Designing a minibinder against a DUF218 protein

A phenylalanine stands out from a run of greasy helical residues on our target, a DUF218 domain-containing protein from Commensalibacter. In the starting design, both helices of a 78-residue minibinder lean against it. All structures and binding effects here come from computation, and none is an experimental result.

Target sequence: MNRQPILVFGAALKADGTPQNVLIARVKAAVAYGNSSLSSLYIVTGGNPKQGITEAEMMKRLLIQSGVNEDQIICEDKAAKTIESVILCSALLIKLGFSQKKTRIVVVSNAYHLPRCCWLLYLSGWRTRSVAALGNASRNFYKCWSWRLREIPAIVWNSFRILLY

Starting binder: IKRLIKRMMKIMKKIMKIYKKLMKLMKKGNNNNSKDKKKVKKMIKKLIKLTIKLMKLMKIFKKIRKKKFFKRIIKIAK

In silico complex, binder last:
Amino acid sequence: MNRQPILVFGAALKADGTPQNVLIARVKAAVAYGNSSLSSLYIVTGGNPKQGITEAEMMKRLLIQSGVNEDQIICEDKAAKTIESVILCSALLIKLGFSQKKTRIVVVSNAYHLPRCCWLLYLSGWRTRSVAALGNASRNFYKCWSWRLREIPAIVWNSFRILLY
Amino acid sequence: IKRLIKRMMKIMKKIMKIYKKLMKLMKKGNNNNSKDKKKVKKMIKKLIKLTIKLMKLMKIFKKIRKKKFFKRIIKIAK
């Protein structure tokens, strides 16, 4: 059966273990893309537990609340960082039998973060399609750009780690 | 391959140097001084150009090391 992997990158939970709006928006975007298809396979990634709940587990709960079948959801809940999510989810998909040549991974995150996610997956051998979650309006130009600019050193460093790995 | 790695490292160092200066400038000068804003935009443009240049070299590096790189990725999968 041809299953469509939809990889959803986690975001930090609040200290009380509840999801921030950014995490909720990413799950909503993933659900919208999956379009209730039984062929959709949701892979939610992110550890960093708060009050015993990981980012991946919280996303799984949100997916179930949105009507996604539990057997269509796979949690990767050990990754603390984006590069770890890429490495662990790449290995997970290969173990599940997905061919890097034949598979296009649907990647769900915010627009500012998608370039790093997709680039690192590309370096790891995957083809991707991006889906941007709806974001909050920027408060000012410099704050918006500081979010985007932080991705640059992360892209550089993460890329070297993958290539030299 | 040795020259390619050296070139990538050189570009990386330049990116990080500019990034550090840019973040300091943006942190201190949160006002909309016209001179600082123009300098910030120029530094952002240079950072983006250098990052794209580095990514192009990384594509070449990935192709050269295809067999060894692929074997290491498969090792993680087991």

That phenylalanine is the target's F160. In each round, a script mutates the binder and the result is compared with the baseline, the best design so far.

1. What does F70Y do, late in the binder's second helix? The calculation favors it, and it joins the baseline. F70 only grazes the target's Q100, whereas Y70 rests against both Q100 and I94. A ring with a polar tip plausibly suits this mix of amide and hydrocarbon.

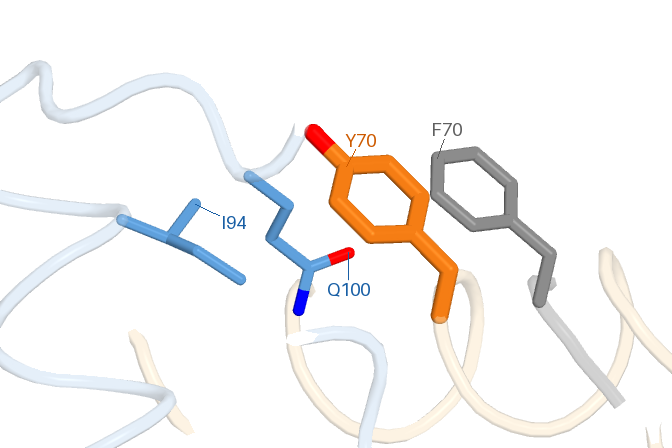
F70Y beside target I94 and Q100, with the old side chain gray, the new one orange and target residues blue. These views use one predicted model apiece and draw its polar contacts as dashes; the discussion ignores those that don't recur across predictions.

2. How do K2R, M55L and K59R fare together? The calculation is indifferent, so the baseline stays. Binder position 2 makes no lasting contact either way, and L55 meets the target's W119 as methionine does. R59 keeps target Y122 but lets go of W119. The binder also loses contacts from I15 to V156 and M58 to W119, at no evident net cost.

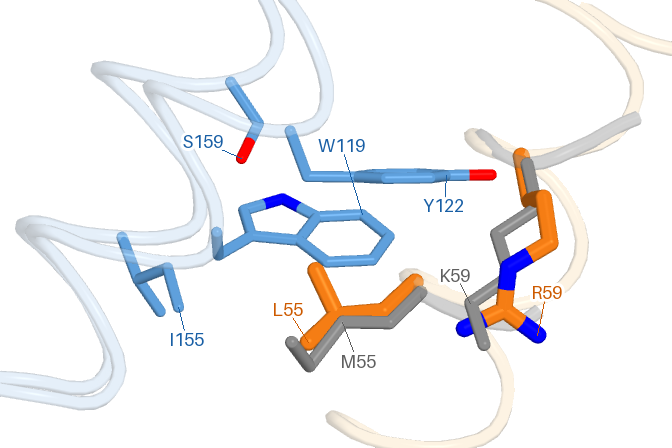
K59R and M55L with target W119, Y122, I155 and S159.

3. What happens with M58W, midway along the second helix? It is strongly disfavored by the calculation and dropped. M58 nestles among the target's W119, S159, F160 and L163. With tryptophan, the model cannot place the binder reliably, so there are no new contacts to interpret. A rigid double ring may be too bulky for a space that a flexible chain fills.

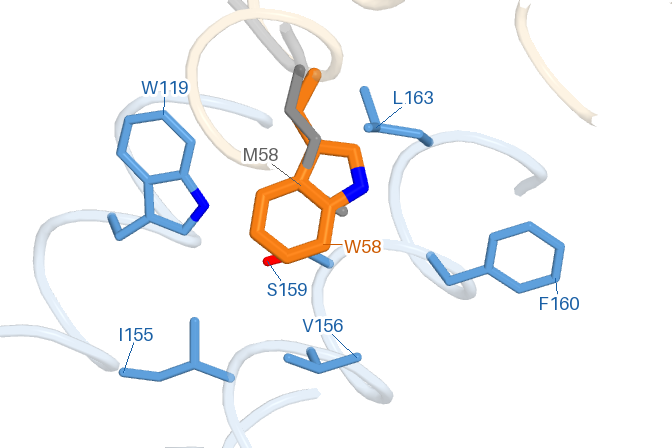
M58W with target W119, V156, S159, F160 and L163.

4. And M58Y, at the same position? This is disfavored too, though less severely, and methionine stays. Y58 keeps all four target partners and adds a hydrogen bond to the backbone of V156, but the binder's M8 loses target F160. Both results suggest that a large ring fits poorly here, even with a hydrogen bond on offer.

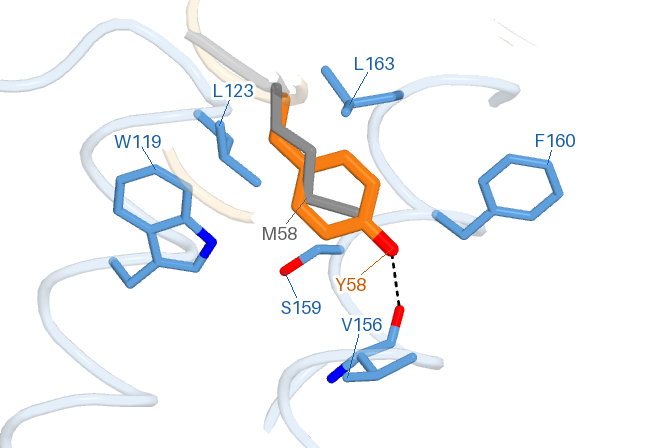
M58Y with target W119, L123, V156, S159, F160 and L163.

5. What comes of F69K, I73V and A77V, near the binder's C-terminus? The calculation disfavors the set, leaving the baseline unchanged. Beforehand, F69 touches target S124, I162 and Y165, I73 touches S90, A91 and I94, and A77 touches A91. None of the replacements holds a stable contact. Binder Y70 also loses its partners and F61 leaves L164, although R65 gains a hydrogen bond to the target's L163 backbone. The tail seems to disengage, but no single mutation can be blamed.

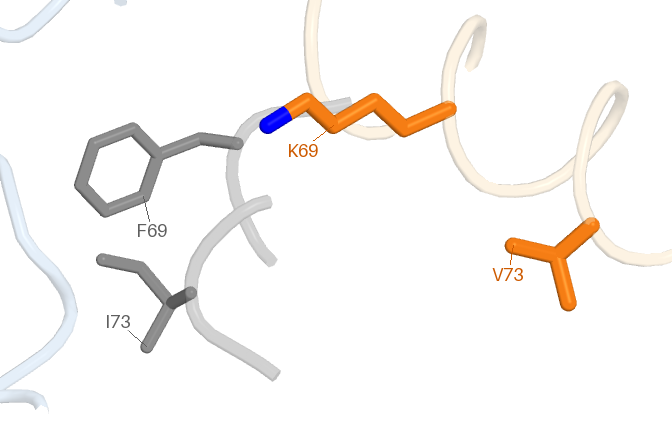
I73V and F69K, with the old binder overlaid on the new pose and no target residue near enough to draw.

6. How does I44V, early in the second helix, turn out? It is disfavored and discarded. Valine touches the same target residues as isoleucine, W145 and L149, and binder M16 and A77 even gain contacts. These pairings do not explain the result, though one less carbon may mean a looser fit.

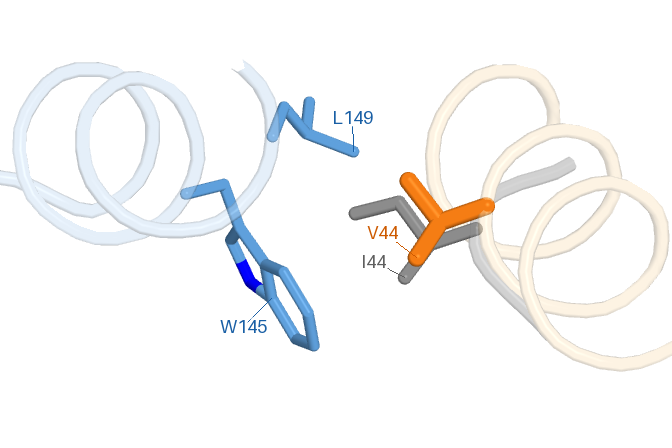
I44V against target W145 and L149.

7. What about L47V with F61L, both in the second helix? The pair is favored by the calculation and becomes part of the baseline. V47 retains the target's I152, while L61 keeps L163 and gives up L164. Binder R65 gains a hydrogen bond to the L163 backbone, and I15 loses V156. Smaller side chains may let the helix settle better, but their individual effects are unknown.

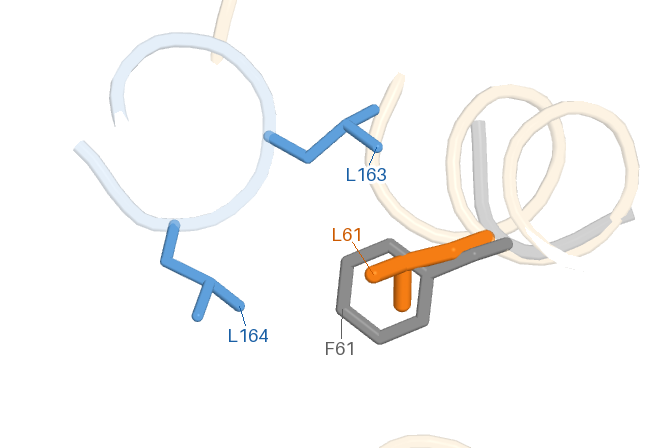
F61L next to target L163 and L164.

8. Where do M16F, Y19D and K37M lead? To a design the calculation disfavors, so none is kept. In the first helix, F16 adds target V156 to its P153 contact, while D19 keeps P153 but loses L149. In the second, M37 meets F141 and Y142 just as lysine does. Among other shifts, binder I44 trades L149 for F141. Replacing a ring with a short, charged group beside L149 is a plausible cost, though it is not tested alone.

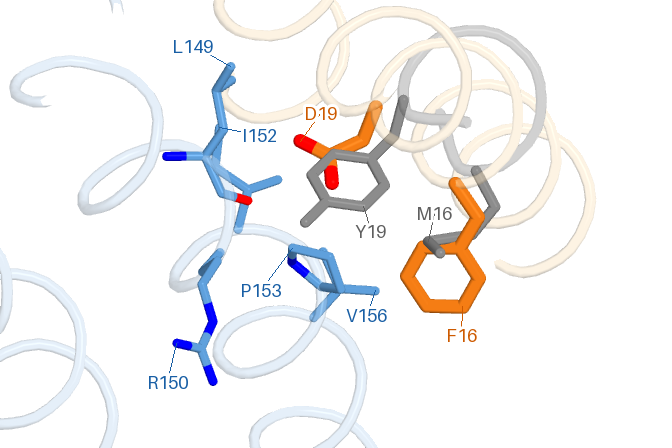
Y19D and M16F with target L149, R150, I152, P153 and V156.

9. What is the effect of M9Q, L54F and F69V? The calculation favors this trio, and all three carry forward. Q9, in the first helix, only brushes the F160 that methionine leans on. In the second, F54 extends leucine's contact with target V156 to S159 and F160, and V69 keeps I162 while exchanging S124 for L163. Binder T51, M58 and L61 gain I152, L123 and L164 respectively, and K37 loses Y142. Broader hydrophobic coverage may explain the gain, but the credit cannot be divided.

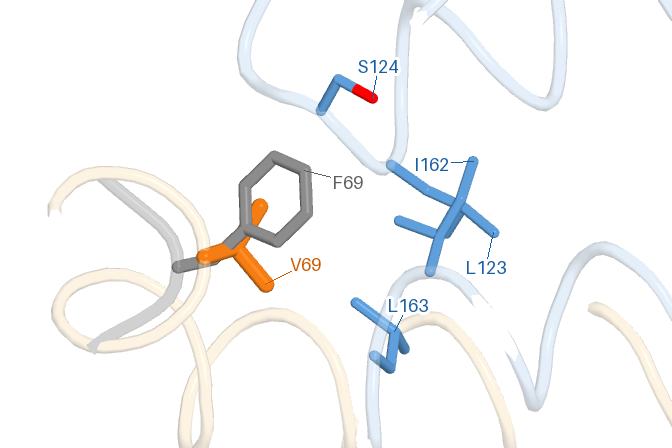
F69V among target L123, S124, I162 and L163.

10. Does I48L, in the second helix, change anything? It comes out about even and is not adopted. Both isomers lie against the target's W145, so the branching seems to matter little. A new hydrogen bond from binder R72 to the I162 backbone brings no clear advantage.

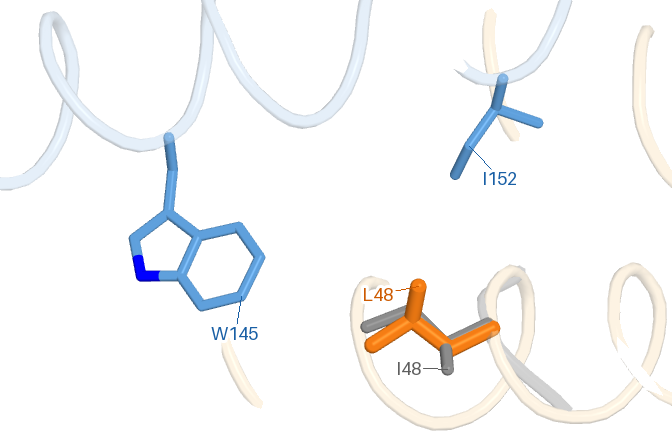
I48L near target W145 and I152.

11. How do M23R and L61S, one in each helix, perform? They are disfavored by the calculation and set aside. M23 spans the target's S146, L149 and R150, whereas R23 finds no regular partner, perhaps repelled by R150. S61 scarcely reaches L163, where leucine covers both L163 and L164. Binder R65 now leans on L163, but Y19 loses R150. Each mutation removes hydrophobic packing, and either could be responsible.

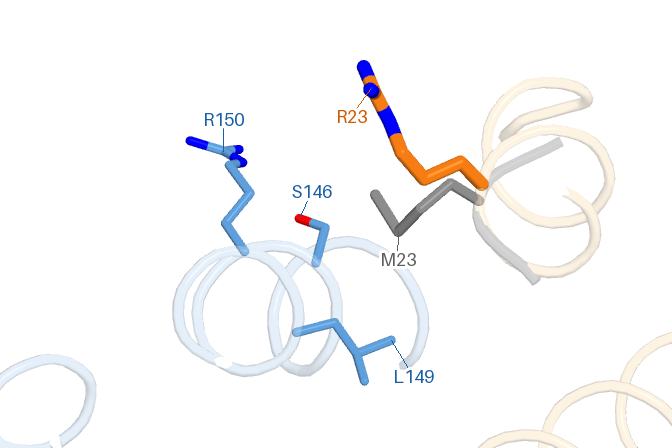
M23R facing target S146, L149 and R150.

12. What does D36E do at the start of the second helix? The calculation has no real preference, and aspartate remains. D36 hardly reaches the target's Y142, while the longer glutamate hydrogen-bonds to it. The binder's N30 backbone also bonds to Y142, and R72 to the I162 backbone. Such bonds may do little more than replace bonds to water.

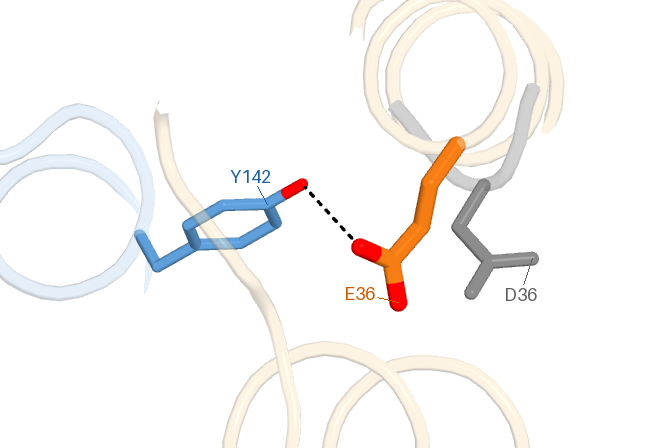
D36E beside target Y142.

13. What about I74K, in the binder's tail? It is neither favored nor disfavored, so the baseline holds. Both side chains only skim the target's I94, which probably explains why a charge is tolerated.

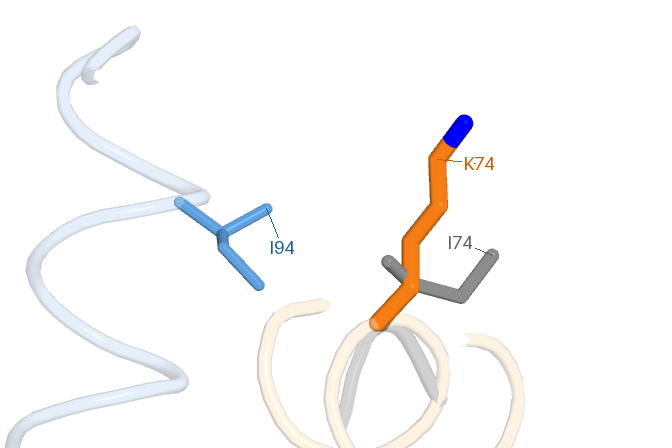
I74K near target I94.

14. And A77S, one residue from the binder's end? The result is essentially level, and alanine stays. Both small residues sit against the target's A91, and the added hydroxyl finds no new partner.

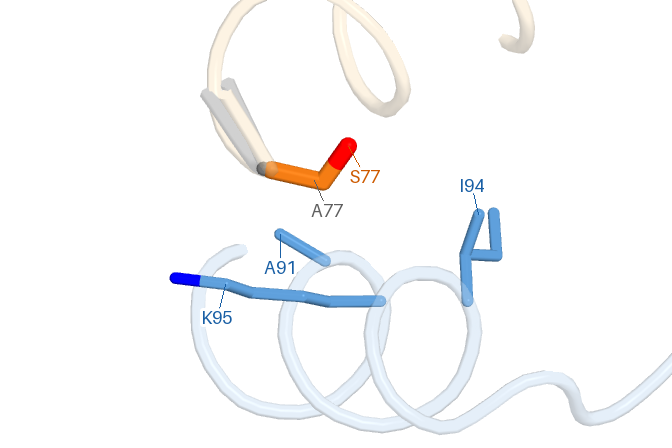
A77S with target A91, I94 and K95.

15. What follows from Y19D, N31P and V40F? The calculation disfavors the combination, and it is not kept. P31, in the binder's loop, newly touches target Y142, and F40 adds W145 and L149 to valine's F141 and Y142. But D19 loses L149 and R150, keeping only P153. Binder M23, I48 and T51 also lose contacts, while M16 gains one. Both designs containing Y19D fall behind, which casts suspicion on it without isolating it.

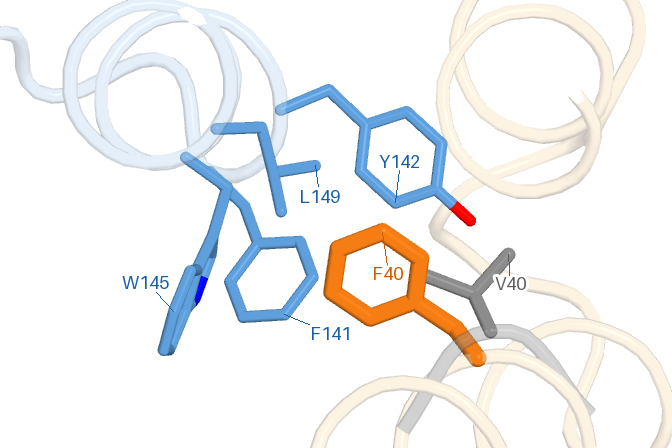
V40F with target F141, Y142, W145 and L149.

The best design overall comes from round 9 and carries M9Q, L47V, L54F, F61L, F69V and F70Y. It is strongly favored over the start by the calculation, and its interface is predicted with confidence.

Final binder: IKRLIKRMQKIMKKIMKIYKKLMKLMKKGNNNNSKDKKKVKKMIKKVIKLTIKFMKLMKILKKIRKKKVYKRIIKIAK

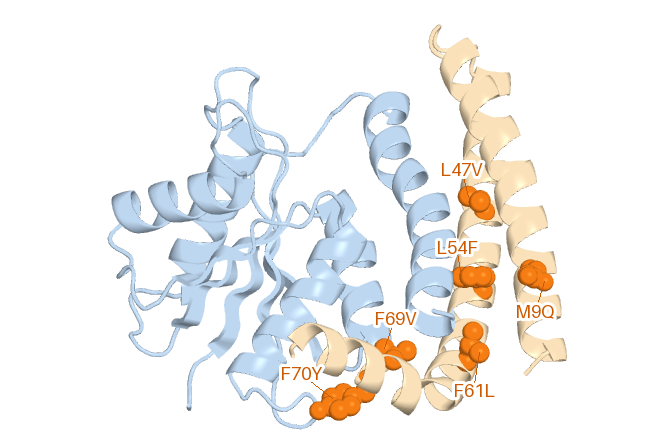
The final complex, with the target pale blue, the binder pale orange and side chains changed from the start as orange spheres.

So what does this target want? The predictions favor hydrophobic coverage of its surface from F141 to L164. Around target F160, that means flexible methionine at binder position 58 rather than tryptophan or tyrosine. The best design surrounds it with M8, M12, F54 and L61. Near target W145 and L149, isoleucine is preferred to valine at binder position 44, while 48 accepts isoleucine or leucine. Binder Y19 and M23 look worth keeping against target L149 and R150.

In the binder's tail, the predictions favor tyrosine at 70, facing target I94 and Q100, and the best design holds on through nonpolar V69 and I73. Positions 36, 74 and 77 tolerate the polar substitutions tried. Designs with charged or small polar residues at 19, 23, 61 or 69 are disfavored, although those mutations always come with others. Avoid trading a snug hydrophobic fit for bulk or charge, and do not expect an extra hydrogen bond alone to improve predicted binding.